# Mutating a nanobody against a single-strand DNA-binding protein

The target is a single-strand DNA-binding protein from Streptosporangiaceae, possibly one domain of it. The binder is a 123-residue nanobody.

Target sequence: MDRNEVVLVGRLSAVPEQRSMPSGDTLTTWKVIVKRRPGPGRSRRPCDIVPCVTFDPEVADALAAIEARTMIEMTGSLRSRIFGPNGAKVWRYEVEAKTVAPVEPSLSEPSPEPTEPAEPSAPRSVSDLAGVA

Starting nanobody: QVQLVETGGGLVQAGGSLRLSCVASGGTFSIVAMGWFRQAPGKERDFVAGIVWRNGKAYYQDSVKGRFTISRDNAKNTVYLQMNSLKPEDTAVYYCKAAARISPDSPELYYVWGRGTLVTVSS

This is the structural model for those sequences.
């Protein structure tokens, strides 16, 4: 029996972006920042930035009700996609989410690195592909 | 253009209650979610509670679970935050936030913040 399960606990990087597909479905995309454990070896990055997607309106609505910097737990499946023109195709991996919910920050280190509480006033665009209003 | 107006802040003694309201108005828009955030002096703005507009599902920061309740009135484009058993640590400026679309056909969400309402909890 095949198995493809991913669980991530980390922070929402930015507000999710949404895009209409030709099928009539809405694609929602976001990124989750997951800190790497400190270790005895060298670390090239302090965290992983994991690209995530969903077509599920329930998941998209939950993300809209949460917010950037919020600690979340999500479950899903690892998906591969092929992009690019013929002769120059590239593989990309992302997590397709099934569930998303906020989690207790007290289960891990103290408050995450603070970033952007004042986001709304800087970008006043009605059509912001970076996921801000 | 959507505007958010918060009301209901003020001074209250520890153990007391307050109810915040936030009304979304202006222009044509479709609300997807609304929520509350707070910023204490010298601290970052933190998530408090959020509510999905379509089905009313609510999410809470753990520190307020059981004490705070978020609710909505679809007809009035209003979100509420009932705050019970208030503690001095709840002292902050409380901001309303909305995630909205310009029209149901628009794929893009945009976010609007209110100007905030001060809640002070004294001992």
């Amino acid at each position: 029996m095949d198995r493809n399960e991913v669980v991530l606990v980390g922070r929402l990087s930015a507000v999710p972006e949404q895009r209409s597909m030709p099928s009539g479905d809405t694609l929602t995309t976001w990124k989750v920042i997951v800190k790497r454990r400190p270790g005895p070896g060298r670390s090239r990055r302090p965290c992983d930035i994991v690209p995530c997607v969903t077509f599920d309106p329930e998941v998209a609505d939950a993300l809209a009700a949460i917010e950037a910097r919020t600690m979340i737990e999500m479950t899903g499946s690892l998906r591969s996609r092929i992009f690019g023109p013929n002769g120059a195709k590239v593989w990309r991996y992302e997590v397709e989410a099934k569930t998303v919910a906020p989690v207790e920050p007290s289960l891990s280190e103290p408050s995450p690195e603070p970033t952007e509480p004042a986001e709304p006033s800087a970008p006043r665009s009605v059509s912001d592909l970076a996921g801000v209003a | 253009q959507v505007q958010l107006v918060e009301t209901g802040g003020g001074l209250v003694q520890a153990g007391g209650s307050l109810r915040l309201s936030c009304v979304a108005s202006g222009g044509t828009f479709s609300i997807v979610a609304m929520g509350w955030f707070r910023q204490a002096p010298g601290k970052e703005r933190d998530f408090v509670a959020g509510i999905v507009w379509r089905n009313g599902k609510a999410y809470y920061q753990d520190s307020v679970k059981g004490r705070f309740t978020i609710s909505r009135d679809n007809a009035k484009n209003t979100v509420y935050l009932q705050m019970n058993s208030l503690k001095p640590e709840d002292t902050a400026v409380y901001y309303c936030k909305a995630a909205a679309r310009i029209s149901p056909d628009s794929p893009e969400l945009y976010y609007v913040w209110g100007r905030g309402t001060l809640v002070t909890v004294s001992s």

The site comprises the target's helix around D61 and A64, the following loop through E67, and stretches around V15, Q18 and P102. Numbering is sequential along each chain, not an antibody scheme, and residues belong to the binder unless marked as the target's. All structures and outcomes here are computed rather than measured, and real binding may differ.

## Trial 1: K97->L

The K97->L variant is predicted to lose much of the starting design's binding strength. K97, in CDR3, lies against target E67 and forms a salt bridge with it. The variant has no reliable pose, suggesting that leucine cannot make up for the lost charge pair in this background.

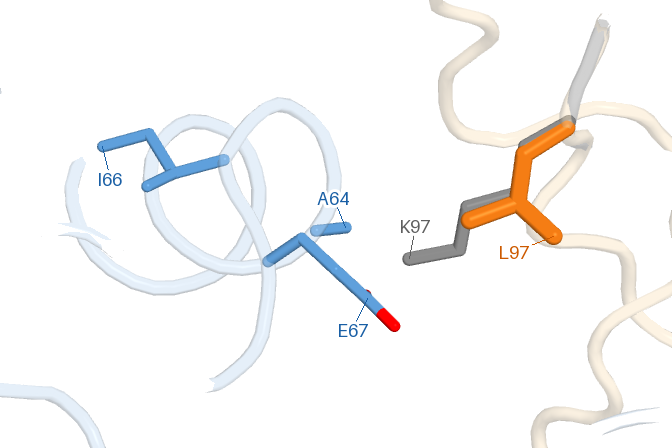
K97->L overlaid on the earlier pose, with the old side chain gray, the new one orange, and target A64, I66 and E67 blue. The close-ups each come from a single predicted structure, whose polar contacts are dashed; the text goes by what most predictions agree on, which may be fewer bonds.

## Trial 2: V52->D + R54->N + Y110->R

When V52->D + R54->N + Y110->R is introduced, the modelled complex is far weaker. In CDR2, V52 rests on target D61 and R54 pairs with target E58 and D61, while Y110 has no consistent partner. No convincing pose remains. A more negative CDR2 plausibly repels the acidic helix, though no mutation is isolated.

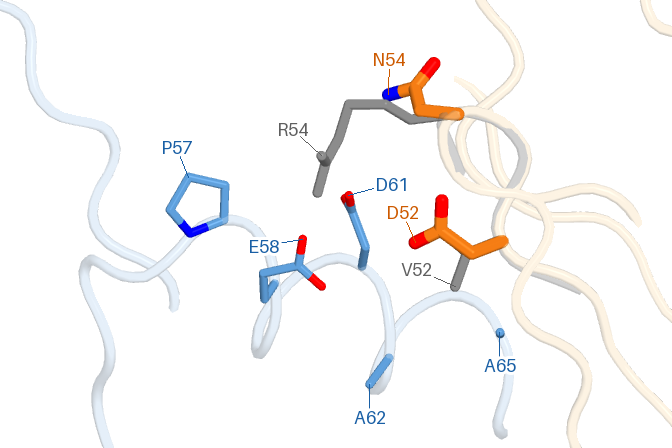
V52->D + R54->N overlaid on the earlier pose, near target E58 and D61.

## Trial 3: R101->P

With R101->P installed, the nanobody is expected to be a better binder. CDR3 gives up a hydrogen bond to target Q18, and proline finds no lasting contact. However, the pose shifts: K97 hydrogen-bonds to the backbone of target A64, and P107 meets target T26. The benefit seems indirect, perhaps through loop shape. This variant becomes the current lead.

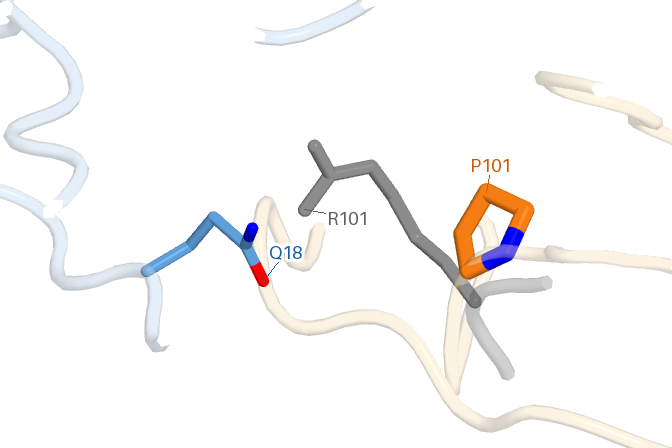
R101->P beside target Q18.

## Trial 4: K97->L

K97->L, now alongside P101, strongly disfavors predicted binding. In the current lead, K97 touches target E67 and hydrogen-bonds to the backbone of target A64. Leucine's side chain cannot donate that bond, which may be why this variant has no dependable placement.

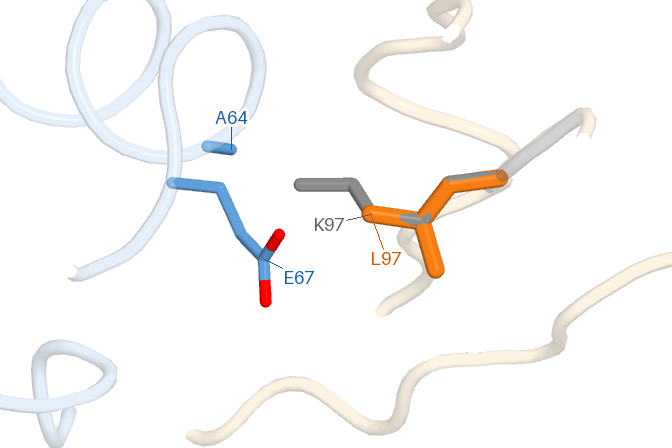
K97->L overlaid on the earlier pose, near target A64 and E67.

## Trial 5: Y111->D

The Y111->D variant's computed interaction weakens sharply against the current lead. Y111, in CDR3, covers target V15, whereas the variant has no settled pose. A short, negative side chain probably suits neither that nonpolar surface nor nearby target E67.

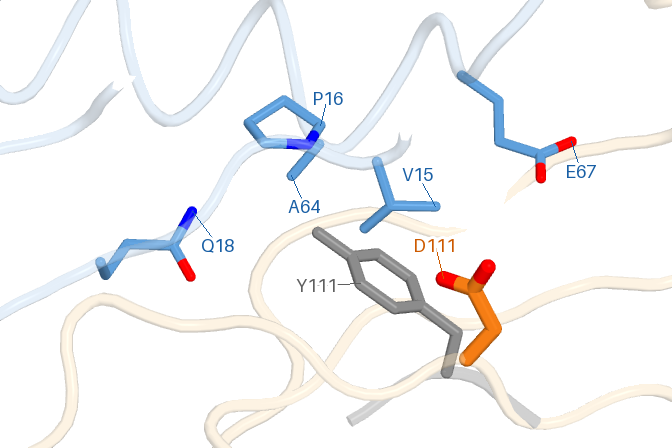
Y111->D overlaid on the earlier pose, near target V15, A64 and E67.

## Trial 6: Y111->M

When Y111->M is introduced, the predicted complex is weaker. Methionine keeps tyrosine's contact with target V15, and Y59 gains one with target A65, so the contacts do not explain the decline.

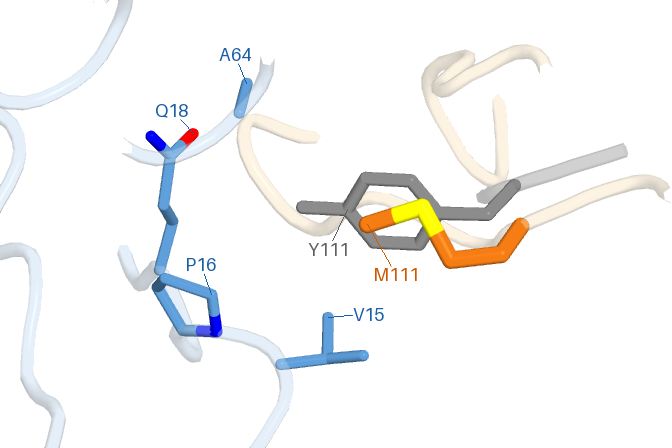
Y111->M among target V15, P16, Q18 and A64.

## Trial 7: V32->L + R54->Y + Y59->L

With V32->L + R54->Y + Y59->L installed, the nanobody is expected to bind far worse. Beforehand, V32 in CDR1 grazes target D61 and A64, R54 pairs with target D61, and Y59 lies across target A62, I66 and P102. The variant cannot be placed reliably. Losing the charge or the ring at 59 could each contribute.

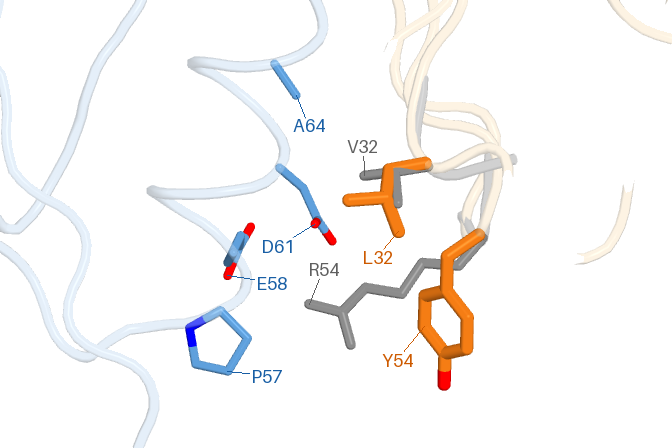
V32->L + R54->Y overlaid on the earlier pose, near target E58, D61 and A64.

## Trial 8: Y111->R

Y111->R in CDR3 favors predicted binding. Arginine preserves the contact with target V15 and adds a salt bridge to target E67. Its long stem and positive tip appear to suit a nonpolar patch bordered by an acid. The current lead now carries P101 and R111.

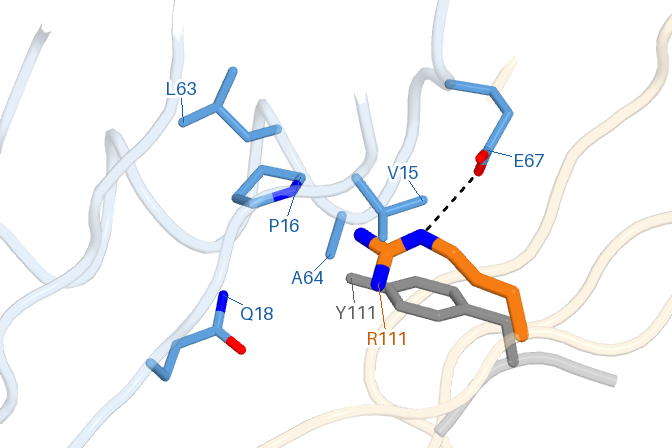
Y111->R among target V15, A64 and E67.

## Trial 9: G50->T + R54->N + Y59->F

The G50->T + R54->N + Y59->F variant makes a far weaker modelled interaction than the current lead. There, G50 skims target A65, R54 pairs with target D61, and Y59 contacts target A62, A65 and P102. The new pose is uncertain, and the effects of added bulk, lost charge and a missing hydroxyl cannot be separated.

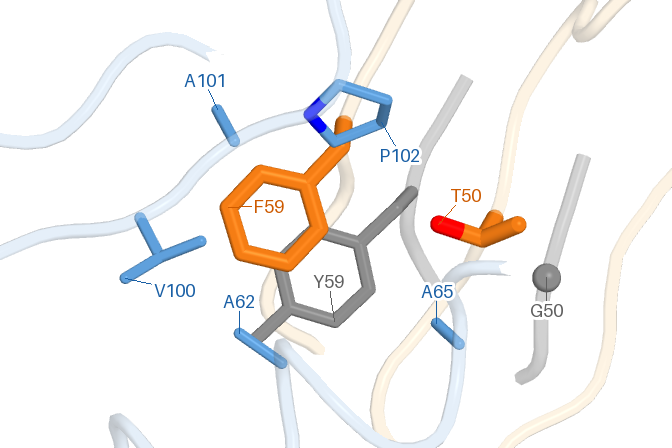
G50->T + Y59->F near target A62, A65 and P102.

## Trial 10: G50->S + K97->L + E108->Q

When G50->S + K97->L + E108->Q is introduced, the predicted complex is tighter. S50, like glycine, only brushes target A65. Position 97 trades its salt bridge with target E67 and hydrogen bonds to the backbone of target A64 and I66 for packing against target A65 and I66. Q108 turns a glancing contact with target Q18 into a hydrogen bond to its backbone.

Elsewhere, framework R45 now pairs with target E67, and A99 and L109 replace A33 against target A64. Leucine may be acceptable here because other residues take over lysine's polar roles, but no single mutation can be credited. All three enter the current lead.

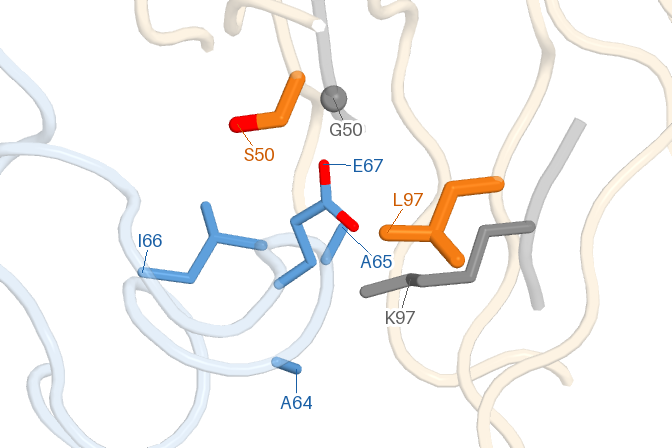
G50->S + K97->L beside target A64, A65, I66 and E67.

## Trial 11: A33->D + V52->S + L109->H

With A33->D + V52->S + L109->H installed, the nanobody is predicted to be a much poorer binder. A33 sits against target A65, V52 against target D61, and L109 against target Q18 and A64. Making them all more polar leaves no credible pose, probably by disrupting this close packing.

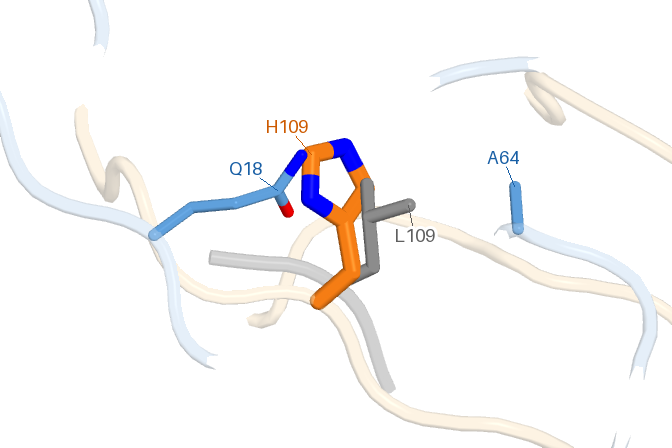
L109->H overlaid on the earlier pose, near target Q18 and A64.

## Trial 12: A33->E

A33->E in CDR1 heavily disfavors computed binding. Alanine fits against target A65, while glutamate yields no trustworthy pose. The space likely accommodates neither the extra length nor a buried charge.

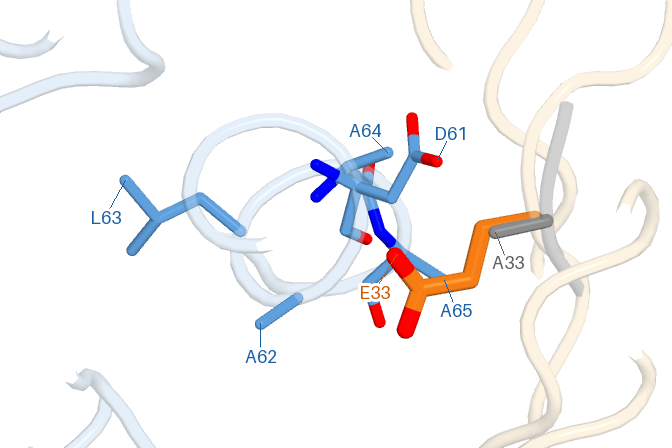
A33->E overlaid on the earlier pose, near target D61, A64 and A65.

## Trial 13: R111->Y

The R111->Y variant loses considerable predicted strength against the current lead and has no clear pose. R111 now contacts target V15 and A64 and hydrogen-bonds to the latter's backbone. Tyrosine serves in earlier designs containing K97, so arginine may matter more once that lysine is gone.

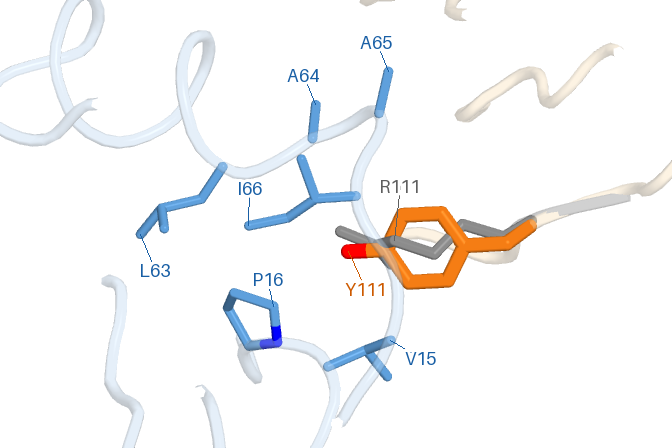
R111->Y overlaid on the earlier pose, near target V15, A64 and I66.

## Trial 14: A58->T

When A58->T is introduced, the modelled complex is about as tight as before. Neither side chain at this CDR2 position consistently reaches the target, which fits the result. The current lead keeps A58.

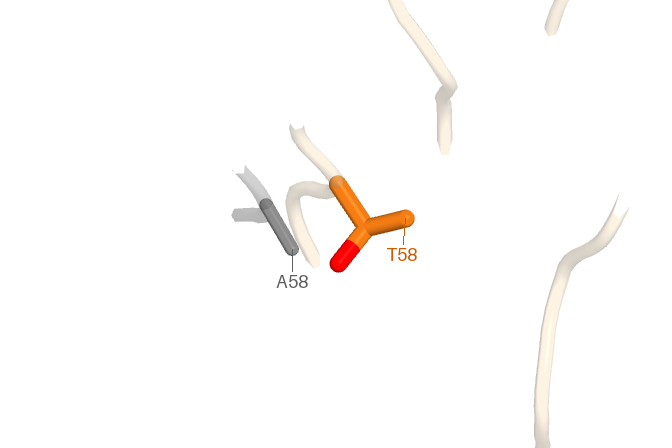
A58->T, with no target residue close enough to draw.

## Trial 15: Y110->E

With Y110->E installed, the nanobody is expected to be a roughly equivalent binder. Neither residue holds a target contact, and P107 loses its contact with target T26 at little apparent cost. The current lead keeps Y110.

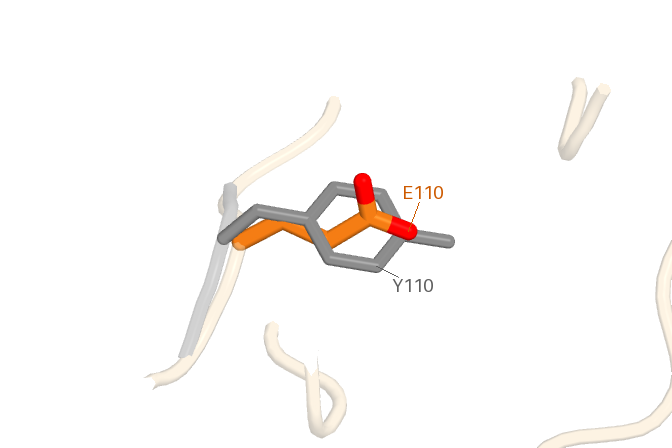
Y110->E, with no target residue close enough to draw.

## Trial 16: R54->K + Y59->F + L109->P

R54->K + Y59->F + L109->P strongly disfavors predicted binding. In the current lead, R54 pairs with target D61, Y59 covers target A62, A101 and P102, and L109 meets target Q18 and A64. The variant has no reliable placement. Proline may distort CDR3, but either conservative mutation could also be responsible.

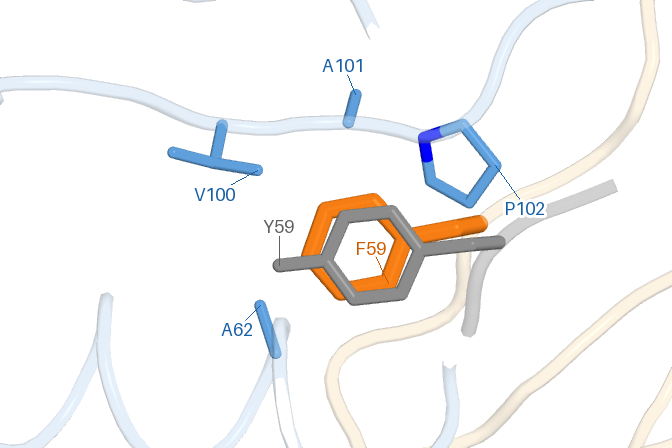
Y59->F near target A62, V100, A101 and P102.

## Final design

The best design is the trial 10 variant, carrying G50->S + K97->L + R101->P + E108->Q + Y111->R. It is predicted to bind far better than the start, with moderate confidence in its interface.

Final sequence: QVQLVETGGGLVQAGGSLRLSCVASGGTFSIVAMGWFRQAPGKERDFVASIVWRNGKAYYQDSVKGRFTISRDNAKNTVYLQMNSLKPEDTAVYYCLAAAPISPDSPQLYRVWGRGTLVTVSS

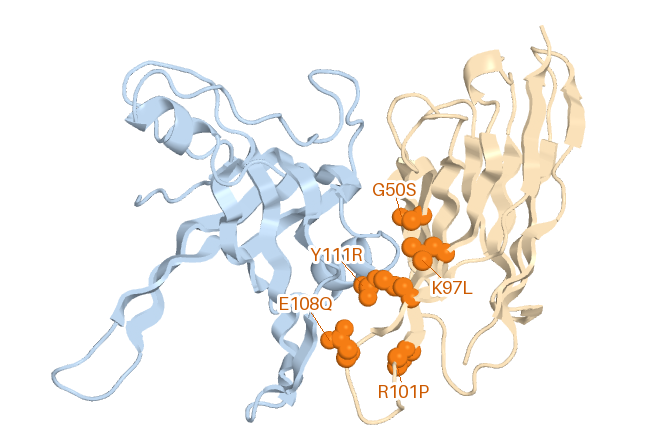
The final complex, with the target pale blue, the binder pale orange, and side chains that differ from the start as orange spheres.

## What this target wants

The predictions favor nonpolar packing over target A64 to I66, flanked by positive partners for the acids. A small A33 and aliphatic L97, A99 and L109 cover the center, supported by framework aromatics F37 and F47. R54 pairs with target D61, and R45 with target E67.

In CDR3, they favor proline at 101 and arginine at 111, which combines packing against target V15 with a polar bond. L97 is favored only in combination, in a design that also has S50, Q108 and R111. V52, R54, Y59 and L109 look worth keeping, although they are only changed in groups. Positions 58 and 110 tolerate the mutations tried.

The predictions argue against acids at 33 or 111, making the packing residues polar together, and replacing K97 with leucine when nothing takes over its polar contacts.